User: The target is a vascular plant SCP2 domain-containing protein: MEESKLKAARLLLQMRDHLATDAGKELAEKVGFVYQLNISPKKLGVDEEIFVVDLKKGAVSKGPYEGKPDATFTFTDDDFLAISSGKLNPQMAFIRGKLKIKGSISAAQKFTPDIFPKPSKL

The starting binder is a nanobody: QVQLAESGGGLVQAGGSLRLSCAASGRTSSLNAMGWFRQAPGKERDFVAGIELSDGSTYYADSVKGRFTITRDNYKNTLYLQMDSLKPEDTAVYYCKGGSFYVEDGEPYEVWGQGTLVTVSS

Predicted complex (target, then binder):
Amino acid sequence: MEESKLKAARLLLQMRDHLATDAGKELAEKVGFVYQLNISPKKLGVDEEIFVVDLKKGAVSKGPYEGKPDATFTFTDDDFLAISSGKLNPQMAFIRGKLKIKGSISAAQKFTPDIFPKPSKL
Amino acid sequence: QVQLAESGGGLVQAGGSLRLSCAASGRTSSLNAMGWFRQAPGKERDFVAGIELSDGSTYYADSVKGRFTITRDNYKNTLYLQMDSLKPEDTAVYYCKGGSFYVEDGEPYEVWGQGTLVTVSS
Repeated sequence: MEESKLKAARLLLQMRDHLATDAGKELAEKVGFVYQLNISPKKLGVDEEIFVVDLKKGAVSKGPYEGKPDATFTFTDDDFLAISSGKLNPQMAFIRGKLKIKGSISAAQKFTPDIFPKPSKL
Repeated sequence: QVQLAESGGGLVQAGGSLRLSCAASGRTSSLNAMGWFRQAPGKERDFVAGIELSDGSTYYADSVKGRFTITRDNYKNTLYLQMDSLKPEDTAVYYCKGGSFYVEDGEPYEVWGQGTLVTVSS
């Protein structure tokens, strides 16, 4: 993850560290799904990097999940950040073709800004 | 299960106006978002404008901001695109799209209309 140039990788590192805290472990138990994130730097499907947010184990890693994730999301780096921060409505992102979704709809509905660490005040 | 039918396309001089309509029929309560797209010959379909049906939020491509207005008449299940200050670059087939990724028993879905041609002469 530290080798990635994606802005998403920095947010996902913060999430990995958060999941090690008591608050992060409670979040992981509450959501309890495994997400695969296919993130492209600029154009969907080009130079894609794959990340896993495993909220069953409380882990974040790079590379494809070795099983069947509960949901798989495909987006660009910028669109991932916009969705994770609440700036881009996920329904509109889907309709516009900016967000591709595969897997459990109930798992996909829990993929909200609340699962990401909030920006701290500086 | 949802059908979309566009109308209102035609020939108009630059600087003129047109209003496109998209009549939705069938299980229209399953739609969570709708939008307009356009496709010039030999090009991909480009997003023009969209509306999130739960809260009425609207979204526009930069190329049409301030000139185009998306609205919906919930009584008639009809989506409108008011196009003002038309330019020759707006010439395209315009498509209505609807859909949702919050579906009860399946994959996300989307539906397209047949398209309506808009030609803007200089």

Where do they meet?

Advisor: Mainly at the target's helical Gln91, Phe94, Ile95 and Arg96, with Ile101 and Ile105 nearby. Numbering runs sequentially along each chain. Mutated residues are the nanobody's, and those they touch are the target's. Every structure and binding effect here is computed, however believable, and none is measured.

User: What does I51V/G99I/E107Y do? Ile51 grazes Met92, Gly99 grazes Ile95, and Glu107 brushes Lys102 and Gly103.

Advisor: It scores below the starting design. No reliable pose emerges, so contacts cannot explain why.

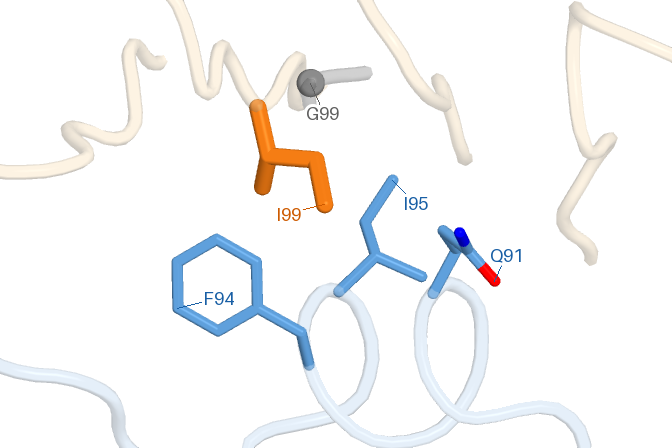
G99I beside target Gln91, Phe94 and Ile95, with old side chains gray, new ones orange and target residues blue. The close-ups each come from a single predicted structure, whose polar contacts are dashed; the text follows the consensus of the predictions, so the two can differ.

User: And F101Y/Y102F in CDR3? Phe101 packs against Pro90, Gln91, Phe94 and Ile101, and Tyr102 against Gln91 and Gln109.

Advisor: Predicted binding is essentially unchanged. Both rings keep their partners, and Tyr101 adds Phe73 and Leu99, suggesting that the hydroxyls matter little.

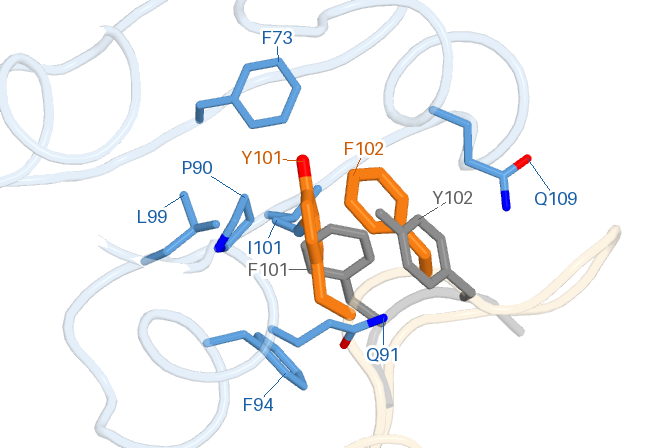
F101Y/Y102F with target Pro90, Gln91, Phe94, Ile101 and Gln109.

User: What about G50W/G98W/S100H? The glycines lightly touch Met92 and Ile95 respectively, and Ser100 hydrogen-bonds to Gln91.

Advisor: Predicted affinity is far lower, with no dependable pose. Tryptophans may not fit where the glycines sit.

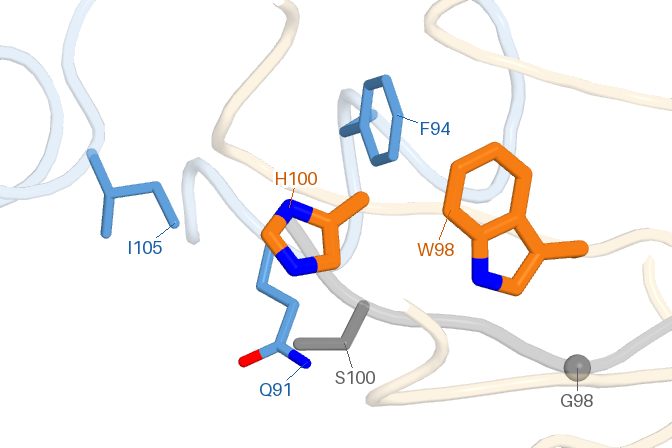
S100H and G98W near target Gln91, Phe94 and Ile105.

User: How does G106D/E110L fare? Gly106 skims Ile105, while Glu110 has no lasting contact.

Advisor: It is predicted to improve binding and becomes the working design. Leu110 packs against Phe94 and Ile95, Asp106 holds no contact, and the nanobody's Ser100 loses its hydrogen bond. Trading a charge for leucine beside hydrophobic residues is the likely benefit.

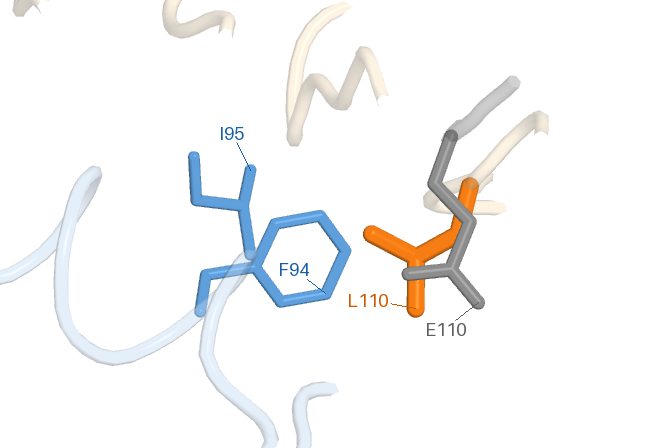
E110L beside target Phe94 and Ile95.

User: Then N32K/G99M/Y109F? Asn32 rests on Gln91, Gly99 grazes Ile95, and Tyr109 grazes Phe94.

Advisor: It scores level with the working design, which stays. Met99 packs against Gln91, Phe94 and Ile95, but Lys32 only brushes Gln91, Phe109 loses touch, and the nanobody's Ala33 loses its packing. Gains and losses may cancel.

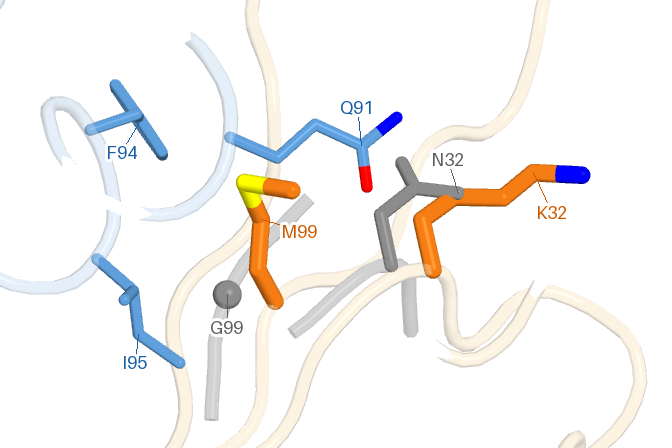
G99M and N32K with target Gln91, Phe94 and Ile95.

User: What of F101Y/D105E/E107T? Phe101 sits against Pro90, Gln91, Phe94 and Ile101; neither acidic residue has a steady partner.

Advisor: Predicted binding is again about the same. Tyr101 hydrogen-bonds to the Pro90 backbone without evident benefit, and Glu105 and Thr107 stay unengaged.

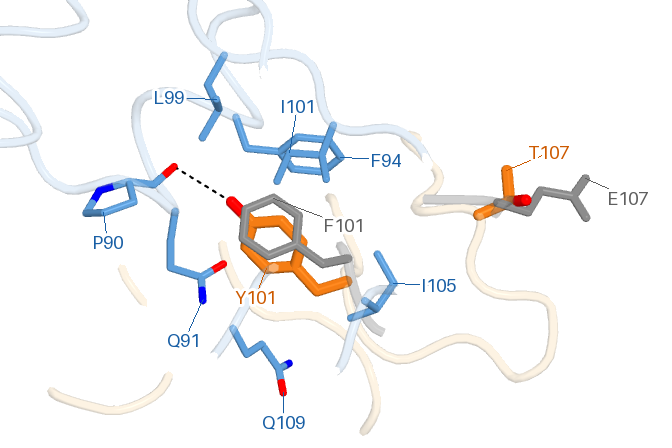
F101Y and E107T near target Pro90, Gln91, Phe94 and Ile101.

User: And E52I/D106G/E107R? Glu52, in CDR2, skims Asn89, Gln91 and Met92, while the other two touch nothing consistently.

Advisor: Predicted affinity is higher, and all three mutations carry forward. Ile52 packs against the residues glutamate only skimmed, and the nanobody's Tyr59 gains Leu88 and a hydrogen bond to the Asn89 backbone. The restored Gly106 brushes Gly103 and Ile105, and Arg107 finds no partner. Nonpolar packing beside Met92 plausibly helps, though this round does not isolate it.

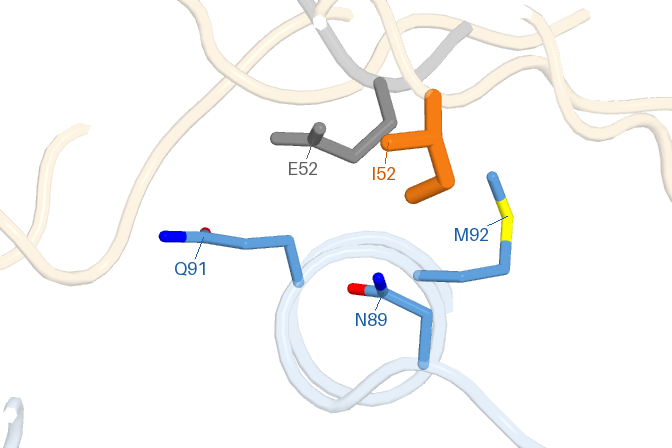
E52I with target Asn89, Gln91 and Met92.

User: How about Y102H/V103M/G106L? Tyr102 leans on Gln109, Val103 grazes Ile105, and Gly106 grazes Gly103 and Ile105.

Advisor: This is predicted to impair binding. His102 hydrogen-bonds to Gln109 and Met103 packs against it, while Leu106 only brushes Ile105. The nanobody's Tyr59 loses its recent gains, which may outweigh the additions.

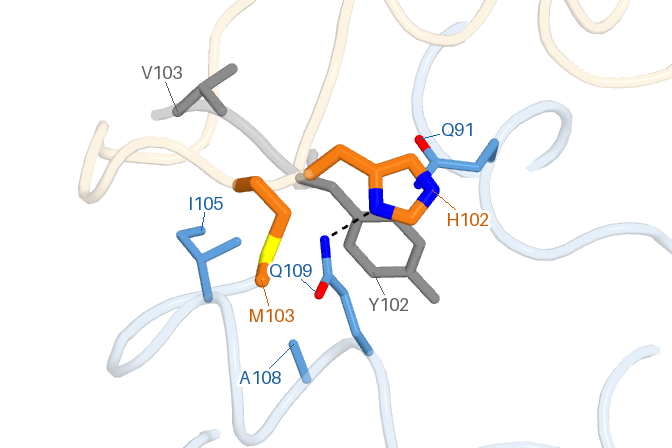
Y102H and V103M near target Gln91, Ile105, Ala108 and Gln109.

User: What happens with G50Y/F101Y/V103N? Gly50 skims Met92, Val103 skims Ile105, and Phe101 nestles among residues including Pro90, Gln91 and Phe94.

Advisor: It scores far below the working design and yields no trustworthy pose. Tyr101 is tolerated in earlier rounds, so suspicion falls on Asn103 or renewed bulk at position 50.

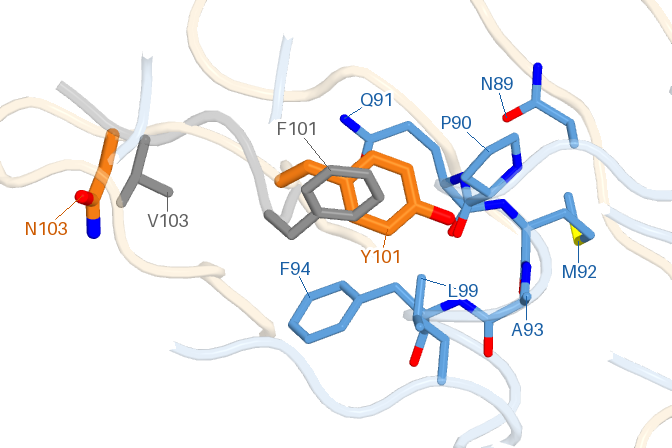
F101Y and V103N laid onto the earlier design's pose, near target Pro90, Gln91, Met92 and Phe94.

User: And Y59R/S100H/Y109R? Tyr59 contacts Leu88, Met92 and the Asn89 backbone, Ser100 again hydrogen-bonds to Gln91, and Tyr109 grazes Phe94.

Advisor: Predicted binding is reduced. Arg59 keeps Met92 but lies near the target's Arg96, and His100 only brushes Phe94. Arg109 packs on Phe94 and Ile101 and hydrogen-bonds to the Gly103 backbone. Charge repulsion and lost packing by the nanobody's Phe37 and Phe47 probably outweigh that.

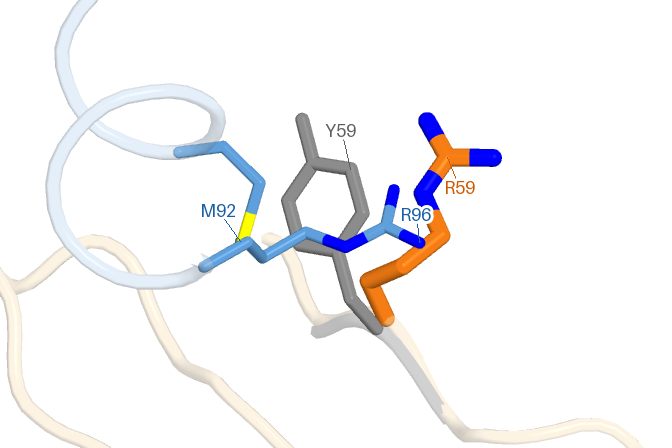
Y59R near target Met92 and Arg96, with the old binder laid onto the new pose.

User: What about N32L/I51T/S100T? Asn32, in CDR1, packs against Gln91, Ile51 grazes Met92, and Ser100 hydrogen-bonds to Gln91.

Advisor: This scores above the working design and replaces it. The pose shifts: Leu32 packs against Ile105, Thr51 still grazes Met92, and Thr100 brushes Phe94. The nanobody's Phe101 also reaches Ile105, and its Gly106 forms a backbone-to-backbone hydrogen bond with that residue. Enclosing hydrophobic Ile105 seems to repay the lost hydrogen bonds to Gln91 and Asn89.

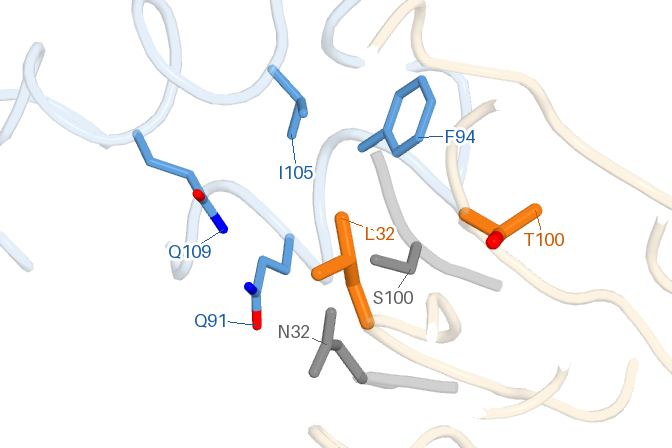
N32L and S100T with target Gln91, Phe94, Ile105 and Gln109.

User: Then L32P/S54R/P108S? Leu32 rests on Ile105, Ser54 skims Gln91, and Pro108 packs against Phe94, Ile101 and Ile105.

Advisor: Predicted affinity is much lower. Pro32 sits on Gln91, Arg54 has no steady partner, and Ser108 retains only Phe94. The nanobody's Phe101 and Gly106 also lose their hold on Ile105, so uncovering that patch is the likely cost.

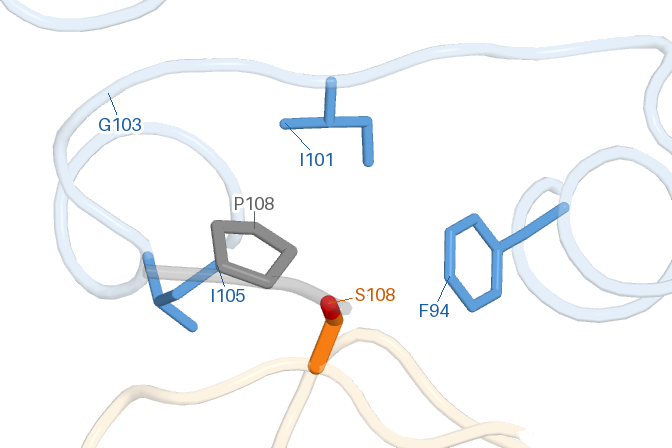
P108S beside target Phe94, Ile101, Gly103 and Ile105.

User: And A33G/G98L/L110F? Ala33 packs against Gln91 and Ile95, Gly98 grazes Ile95, and Leu110 covers Phe94 and Ile95.

Advisor: Predicted binding is sharply reduced. Phe110 keeps both partners, but Gly33 only skims Ile95, Leu98 makes no lasting contact, and the nanobody's Lys97 stops packing on Ile95. Losing alanine's methyl while enlarging position 98 may spoil the fit around Ile95.

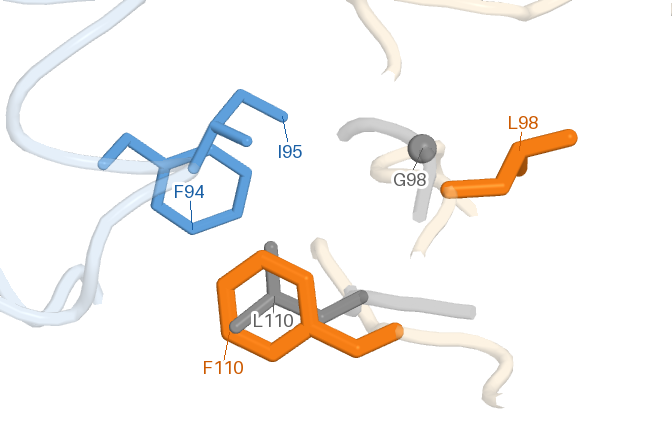
L110F and G98L with target Phe94 and Ile95.

User: What does G50L/G106H/L110V do? Gly50 grazes Met92, Gly106 pairs with the Ile105 backbone, and Leu110 covers Phe94 and Ile95.

Advisor: It scores far below the working design. Leu50 packs on Met92, Ile95 and Arg96, and His106 keeps the backbone bond and adds packing, but the shorter Val110 loses Ile95. The nanobody's Ala33, Phe47 and Ile52 each lose a partner, perhaps because Leu50 crowds the interface.

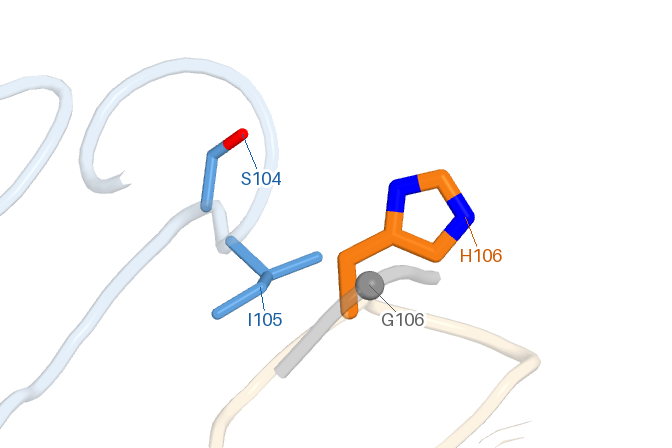
G106H beside target Ser104 and Ile105.

User: And L32I/T100S? Leu32 packs against Ile105, and Thr100 brushes Phe94.

Advisor: The pair is predicted to impair binding greatly. Ile32 lies on Gln91 and Ser100 regains its hydrogen bond there, while the nanobody's Gly106 and Pro108 lose their hold on Ile105. Engaging Gln91 appears a poor substitute, though either mutation could be responsible.

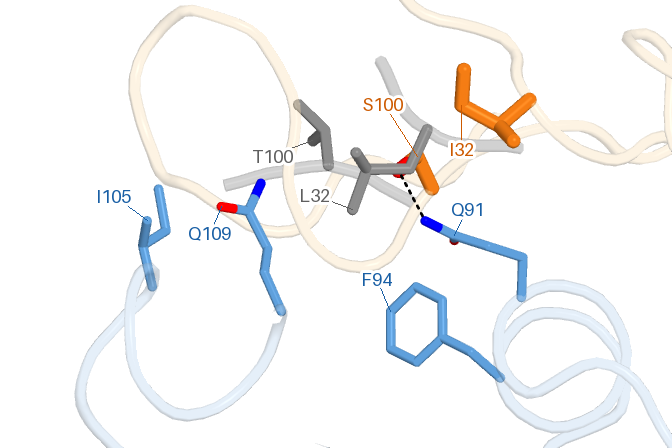
L32I/T100S with target Gln91, Phe94, Ile105 and Gln109.

User: Which design comes out best overall?

Advisor: The one carrying N32L/I51T/E52I/S100T/E107R/E110L, with far higher predicted affinity than the start and a confidently modelled interface: QVQLAESGGGLVQAGGSLRLSCAASGRTSSLLAMGWFRQAPGKERDFVAGTILSDGSTYYADSVKGRFTITRDNYKNTLYLQMDSLKPEDTAVYYCKGGTFYVEDGRPYLVWGQGTLVTVSS

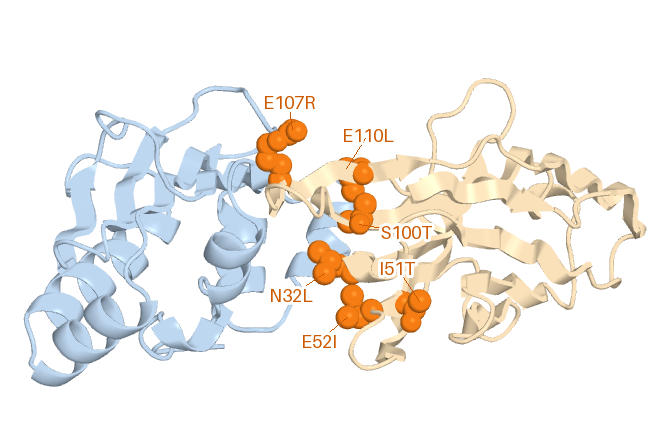
The final complex, target pale blue and binder pale orange, with side chains that differ from the start as orange spheres.

User: So what does this target want?

Advisor: The predictions favor nonpolar coverage of the target's Phe94, Ile95, Ile101 and Ile105. On the nanobody, that means Leu110 over Phe94 and Ile95, a small Ala33 against Ile95, and Leu32, an aromatic residue at 101 and Pro108 around Ile105, with Thr100 alongside. Nonpolar Ile52 and aromatic Tyr59 meet the target's Met92, while framework Phe37 and Phe47 lie against its Arg96. Binder Lys97 and Gly106 hydrogen-bond to the target backbone at Ile95 and Ile105.

They disfavor bulk at binder positions 50 and 98, positive charge at 59, shortening Leu110, and trading target Ile105 contacts for a hydrogen bond to Gln91. Because the mutations come in groups, each individual preference remains an inference.